Substitutions in a nanobody against a DUF4783 domain-containing protein

Target, a DUF4783 domain-containing protein from Saprospiraceae bacterium: MMSNAFYTLKLTFVSLFLLFVTSSNAQTESGFFNALKNNDASGLQMYLQDQVDLCIIDNQQILLKKVALDKISDFLSTNKITNIEVMHKGASKDKSSQYKVAKITTSNGPFRFFVYSTSQEMGPKSVKEIRIDKF

Starting nanobody, numbered sequentially along the chain: QVQLQESGGGLVQAGGSLRLSCAASGRGIIIIEMGWYRQAPGKERELVATIFGYDSLHYADSVRGRFTIARDNAKNTVYLQMNSLNPEDTAVYYCNADVYYKDDDEVEDYWGQGTQVTVSS

This is the structural model for those sequences.
């Protein structure tokens, strides 16, 4: 005499666990990250300050916005982004500044993308520092 | 491990100036925020000044207008320029940093060992 109750209970637990595991952080993307996700380096221009501290794979330079855009464009031309996942974020106490750390998945593997901005919502002319490291 | 090394403390007469520095060192880190706290004998440690990123500054009311905090991006170093010092500023000054630690994907804070500032009347 075999009970079907054992199979029914196992199926219920698995379903509940899968729903919890598949919950993802669907985050509203800023215009900055939307341009980045679309590999649109020119679309980043409005967000950059006149000078940007740019570090790409240990090459750190303080650059005029146009030069920084050119270097970011070069990076994206060889590392096409297919996904961005924000892993960590924070803000200053007066909420005048913020940072985000994202994992960017590219055609050449994952990179860590750090951005510091002098506005809470990464508005126009607010991005002051960008770092791209291998993940 | 992150290490914070303070320097620049010492003895100064009232009305004088000192410049503190704090250099952060460590592998796989991004410095999010740095700052200075102070503790006088028998008192609680109190915030003096912080810098978030490059230029998001915060000062305690007791030092506003007299102290200036700044960060040297190339050296992961923060400075505290202390002007118009008075005996109330006598304390051990501690560097503090909030650090993003790449291996753990977490922010942790670290403290220096402190540097003594003594202002004589």
């Amino acid at each position: 005499m075999m009970s079907n109750a054992f199979y029914t209970l196992k199926l219920t637990f698995v379903s509940l666990f899968l729903l919890f595991v598949t919950s993802s952080n669907a985050q509203t993307e800023s215009g900055f990250f939307n341009a980045l996700k679309n590999n649109d380096a020119s679309g980043l221009q409005m967000y950059l300050q006149d000078q940007v501290d740019l570090c790409i794979i240990d090459n750190q330079q303080i650059l005029l916005k146009k030069v920084a855009l050119d270097k970011i464009s070069d990076f994206l031309s060889t590392n096409k982004i297919t996904n961005i996942e924000v892993m960590h974020k924070g803000a200053s106490k007066d909420k005048s500044s913020q940072y985000k750390v994202a994992k960017i998945t590219t055609s050449n593997g994952p990179f860590r993308f750090f951005v510091y901005s002098t506005s809470q919502e990464m508005g126009p002319k607010s991005v002051k520092e960008i770092r791209i490291d291998k993940f | 491990q992150v290490q914070l090394q303070e320097s620049g403390g010492g003895l100064v007469q009232a009305g004088g100036s000192l410049r503190l520095s704090c250099a952060a060192s460590g592998r796989g880190i991004i410095i999010i925020e740095m700052g200075w706290y102070r503790q006088a004998p028998g008192k609680e440690r109190e915030l003096v000044a912080t810098i978030f990123g490059y230029d998001s500054l915060h000062y305690a009311d007791s030092v506003r207008g007299r102290f200036t905090i700044a960060r040297d991006n190339a050296k992961n170093t923060v400075y505290l320029q202390m002007n118009s010092l008075n005996p109330e500023d006598t304390a051990v000054y501690y560097c503090n940093a909030d650090v993003y630690y790449k291996d753990d994907d977490e922010v942790e804070d670290y403290w220096g060992q402190g540097t003594q500032v003594t202002v004589s009347s």

All structures and outcomes here are computed, and none has been tested by experiment.

Trial 1. The predicted outcome of Ile32Asn, in CDR1, is a large loss of binding. Ile32 rests against target Tyr99 and Phe114, whereas the variant cannot be placed reliably on the target. A polar amide is probably a poor partner for these aromatic rings. The starting design remains the template.

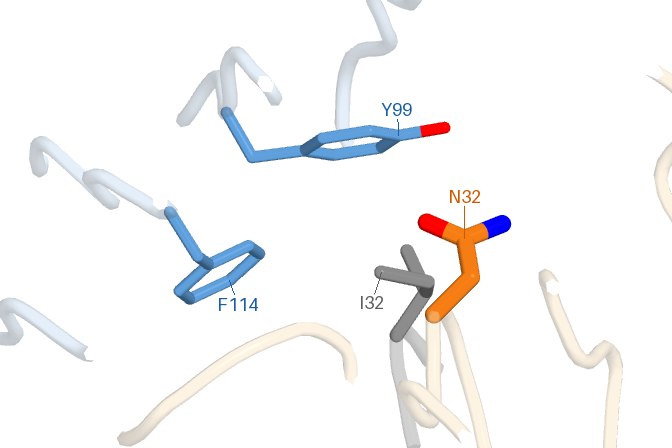
Ile32Asn beside target Tyr99 and Phe114, with the old side chain gray, the new one orange and target residues blue. Here and below, any dashes link polar atoms that lie close in one sampled model; a bond that most other predictions lack is treated as absent in the text.

Trial 2. According to the prediction, the CDR2 variant Tyr54Leu binds better than the template. The tyrosine hydrogen-bonds to target Asp53 and touches Lys128. In a shifted pose, leucine lies against target Asp53, Gln60 and Glu129, with a backbone hydrogen bond to Glu129. The smaller side chain may let the loop settle more favorably. Leu54 is carried forward.

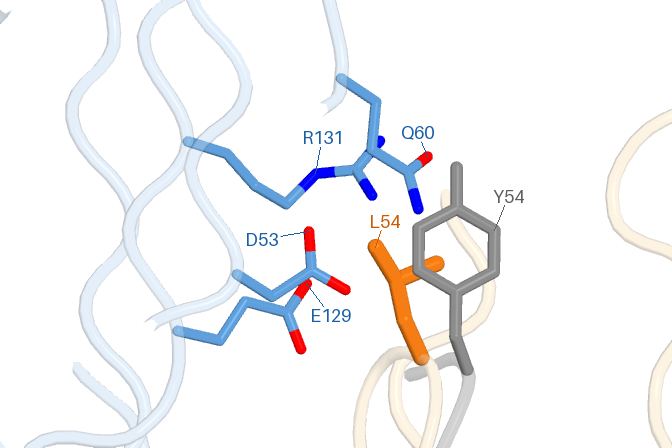
Tyr54Leu with target Asp53, Gln60, Glu129 and Arg131, the old binder superposed on the new pose.

Trial 3. The CDR3 variant Asp105Ser is modelled as a far worse binder than the template. Both side chains touch target Met87, so the local contacts do not explain the drop. Elsewhere, among other rearrangements, binder Ile30 leaves target Phe114. Asp105 stays.

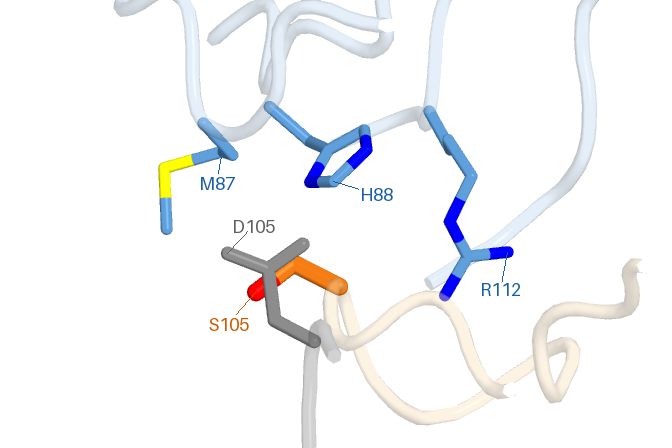
Asp105Ser with target Met87, His88 and Arg112.

Trial 4. In the model, Gly53Ile and Leu54Asp in CDR2, with Asp98Tyr in CDR3, render the binder much less sticky toward the target. No reliable pose emerges. The substitutions remove the charge that paired binder Asp98 with target Lys93, add bulk near target Tyr116, and put an acid beside target Asp53 and Glu129. Any of these could be responsible, and none is kept.

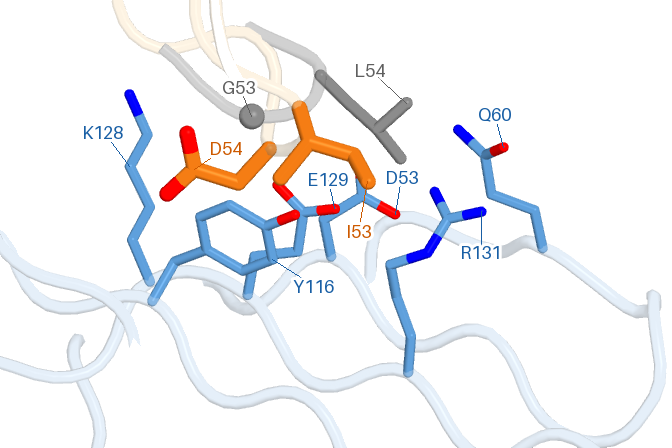
Leu54Asp and Gly53Ile near target Asp53, Tyr116 and Glu129, the variant superposed on the earlier pose.

Trial 5. The computed outcome of Tyr101Arg with Lys102Met, both in CDR3, is a gain in binding. Position 101 has no lasting target contact before or after. Lys102 leans on target Arg112, and methionine keeps that contact while adding a backbone hydrogen bond to it and reaching target Asp133. The pose shifts, and binder Glu33 gains a salt bridge to target Lys93. Neither substitution can be credited alone, and both enter the template.

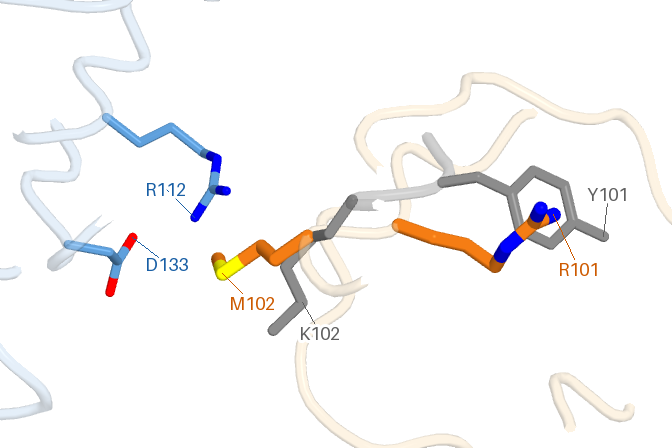
Lys102Met and Tyr101Arg with target Arg112 and Asp133.

Trial 6. According to the prediction, the variant with Leu54Ser and His58Asn in CDR2 and Met102Lys in CDR3 binds worse than the template. Serine only grazes target Tyr116, Lys128 and Glu129, where leucine sits snugly. Position 58 goes from brushing target Lys93 to touching Asp94. Lys102 forms a salt bridge with target Asp133 but brings its charge close to target Arg112. Lost packing and repulsion may outweigh the new contacts. The template is unchanged.

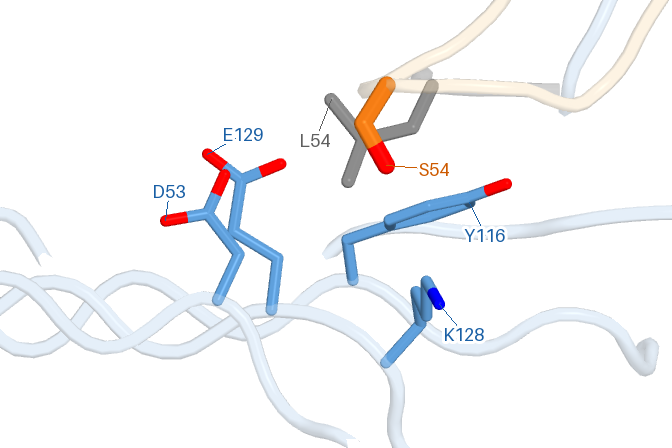
Leu54Ser with target Asp53, Tyr116, Lys128 and Glu129.

Trial 7. With Phe52Val and Asp55Glu in CDR2, the variant is expected to be a far worse binder than the template. Phe52 spans target Ala91, Ser92, Ser97, Gln98, Tyr99 and Tyr116, but valine, in a shifted pose, reaches only Tyr116. Glu55 keeps the salt bridge to target Lys128 and loses the hydrogen bond to Tyr116. The missing ring is a plausible cause, though its effect is not isolated. Both substitutions are dropped.

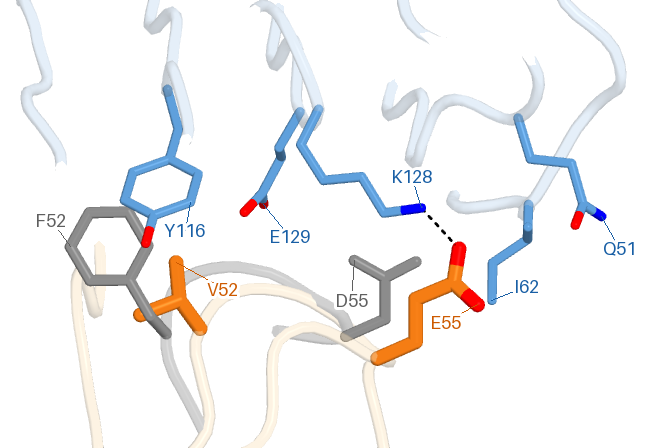
Phe52Val and Asp55Glu near target Ile62, Tyr116 and Lys128, the old binder superposed on the new pose.

Trial 8. In the model, Gly53Asp in CDR2 makes the binder much less sticky. Glycine scarcely meets target Tyr116, while aspartate presses against it and brings a negative charge near target Glu129. Repulsion may contribute, as may a need for glycine's small size or backbone freedom. Gly53 stays.

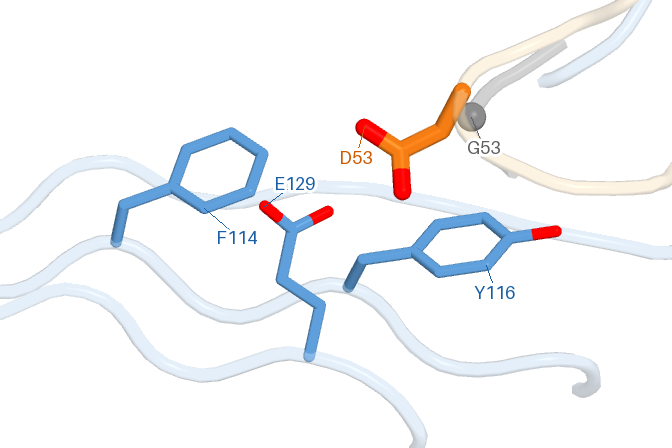
Gly53Asp with target Phe114, Tyr116 and Glu129.

Trial 9. The predicted outcome of Ile31Val in CDR1, with Glu108Ala and Asp109Pro in CDR3, is a gain in binding. None of these positions holds a steady target contact in either design. Elsewhere, binder framework residue Asn73 gains hydrogen bonds to target Asp53 and Glu129. The effect seems indirect, perhaps through loop shape or reduced negative charge. All three join the template.

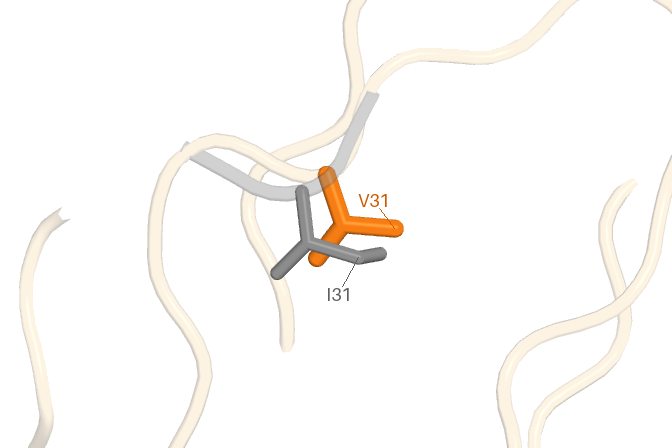
Ile31Val, with no target residue near enough to be drawn.

Trial 10. According to the prediction, Gly53Asp, made on the updated template, leaves the variant binding far worse. Aspartate again turns a faint contact with target Tyr116 into a close one and approaches the like charge of Glu129. Neighboring binder Leu54 also loses its packing against both residues, suggesting that the loop accommodates the added side chain poorly. The template keeps glycine.

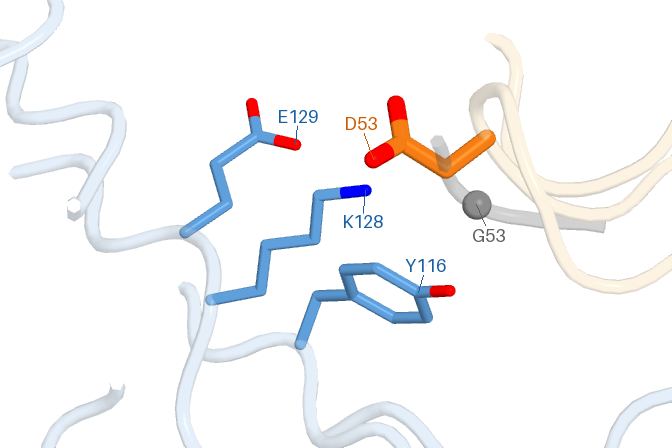
Gly53Asp with target Tyr116, Lys128 and Glu129.

Trial 11. The CDR2 variant carrying Phe52Gly, Leu54Glu and Asp55Leu is computed to be a far worse binder than the template. The pose shifts, and all three new residues merely skim the target. Gone are the broad footprint of Phe52, the packing of Leu54, and the polar links from Asp55 to target Tyr116 and Lys128. These losses probably add up, and the variant is set aside.

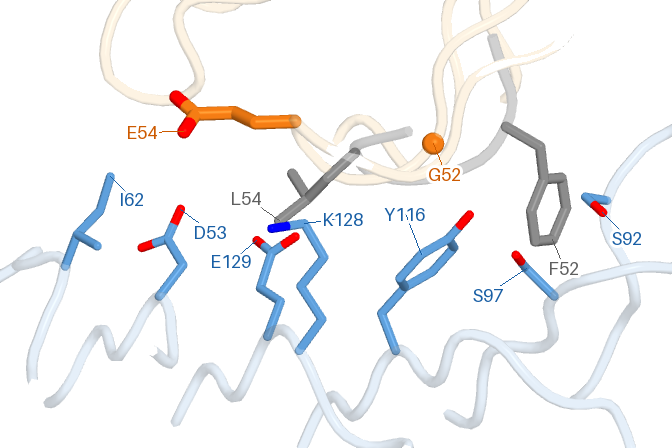
Phe52Gly and Leu54Glu near target Ile62, Ser92, Tyr116 and Lys128.

Trial 12. In the model, Glu106Leu in CDR3 leaves the binder about as sticky as the template. Either side chain only brushes target His88, which may explain why trading a charge for a hydrocarbon matters so little. Glu106 is retained.

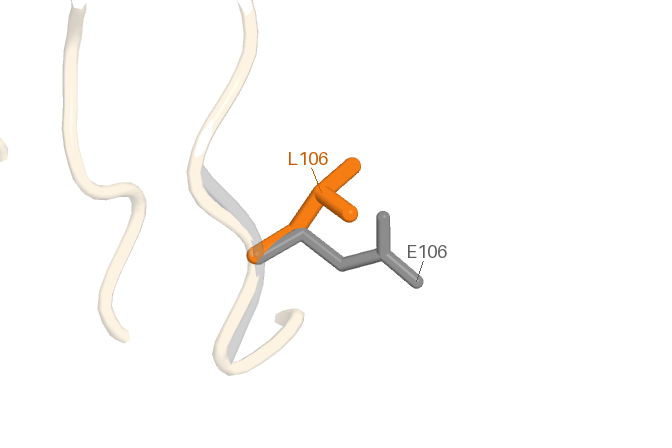
Glu106Leu, the old binder superposed on the new pose, with no target residue near enough to be drawn.

Trial 13. The predicted outcome of Ile32Tyr, Leu54Gln and Asp105Tyr, one in each CDR, is a large loss of binding. In the template, Ile32 touches target Tyr99, Leu54 lies against target Tyr116, Lys128 and Glu129, and Asp105 hydrogen-bonds to target His88. The variant has no dependable pose. The tyrosines may be too bulky or the glutamine too polar, but their effects cannot be separated. None is kept.

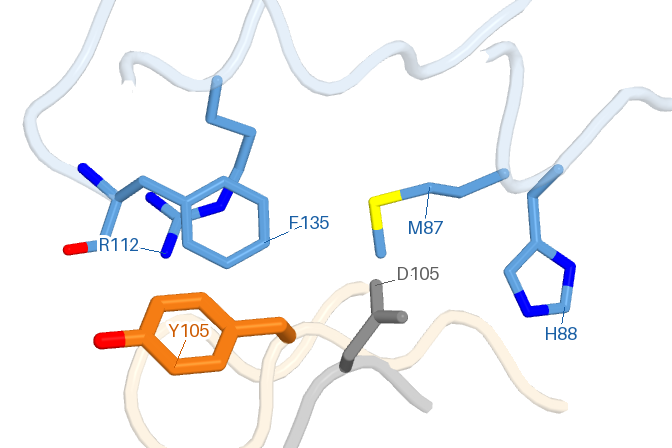
Asp105Tyr with target Met87, His88, Arg112 and Phe135.

Trial 14. According to the prediction, the variant with Gly53Met in CDR2 and Met102Asp and Glu106Phe in CDR3 binds far worse than the template. Unlike glycine, Met53 presses on target Phe114 and Tyr116. Asp102 gains a salt bridge to target Arg112 but loses the backbone hydrogen bond and the contact with target Asp133, while position 106 remains peripheral. Binder Phe52 parts from target Ser97 and Gln98, possibly displaced by its larger neighbor. The template stands.

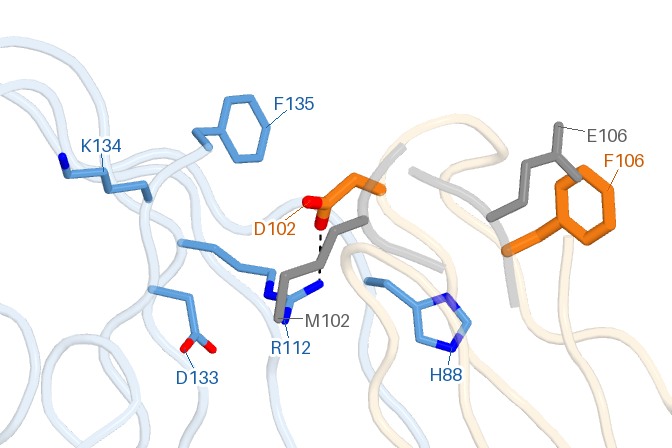
Met102Asp and Glu106Phe near target His88, Arg112 and Asp133.

Trial 15. The CDR2 variant with Phe52Met and Leu54Ile is modelled as a worse binder than the template. Of the ring's target partners, methionine retains only Ser92 and Tyr116, adding a backbone hydrogen bond to the latter. Isoleucine keeps target Lys128 but loses Tyr116 and Glu129, and binder Asp55 loses its salt bridge. Both replacements are hydrophobic, so shape appears to matter too. Neither is adopted.

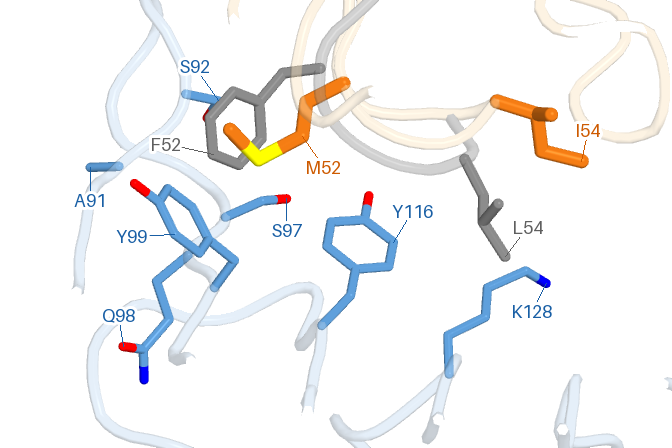
Phe52Met and Leu54Ile near target Ser92, Tyr99, Tyr116 and Lys128.

The best design is the template from trial 9, carrying Ile31Val, Tyr54Leu, Tyr101Arg, Lys102Met, Glu108Ala and Asp109Pro. It has a confidently modelled interface and is predicted to bind far better than the start.

Final sequence: QVQLQESGGGLVQAGGSLRLSCAASGRGIIVIEMGWYRQAPGKERELVATIFGLDSLHYADSVRGRFTIARDNAKNTVYLQMNSLNPEDTAVYYCNADVYRMDDDEVAPYWGQGTQVTVSS

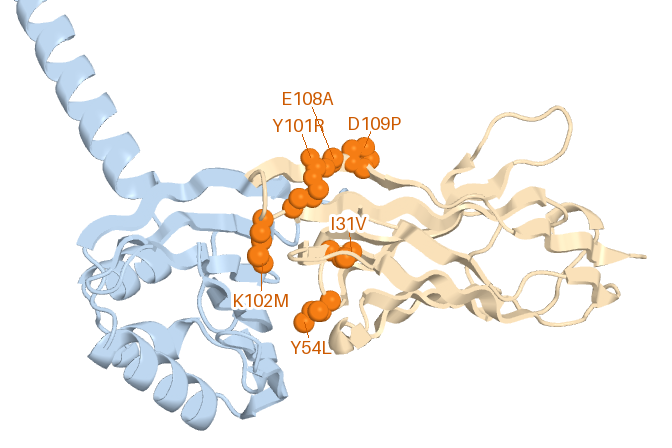
The final complex, with the target pale blue, the binder pale orange and side chains that differ from the start as orange spheres.

Against this target, the predictions favor a CDR2 fitted closely around target Tyr116. That means a broad aromatic ring at binder position 52, glycine at 53, leucine at 54, and aspartate at 55 to pair with target Lys128. The evidence for 52 and 55 comes from contacts and combined substitutions only. In CDR1, hydrophobic Ile30 and Ile32 cover target Phe114 and Tyr99, and acidic Glu33 meets target Lys93. In CDR3, aromatic Tyr100 and uncharged Met102 lie against target Arg112, while Asp105 and Val107 engage target His88. Framework Asn73 adds hydrogen bonds to the target's acidic patch at Asp53 and Glu129.

The predictions disfavor asparagine at binder position 32, aspartate at 53 and serine at 105, along with every tested combination that removes the ring at 52, enlarges 53 or makes 54 polar. A new salt bridge at 102 does not rescue the variants that lose CDR2 packing.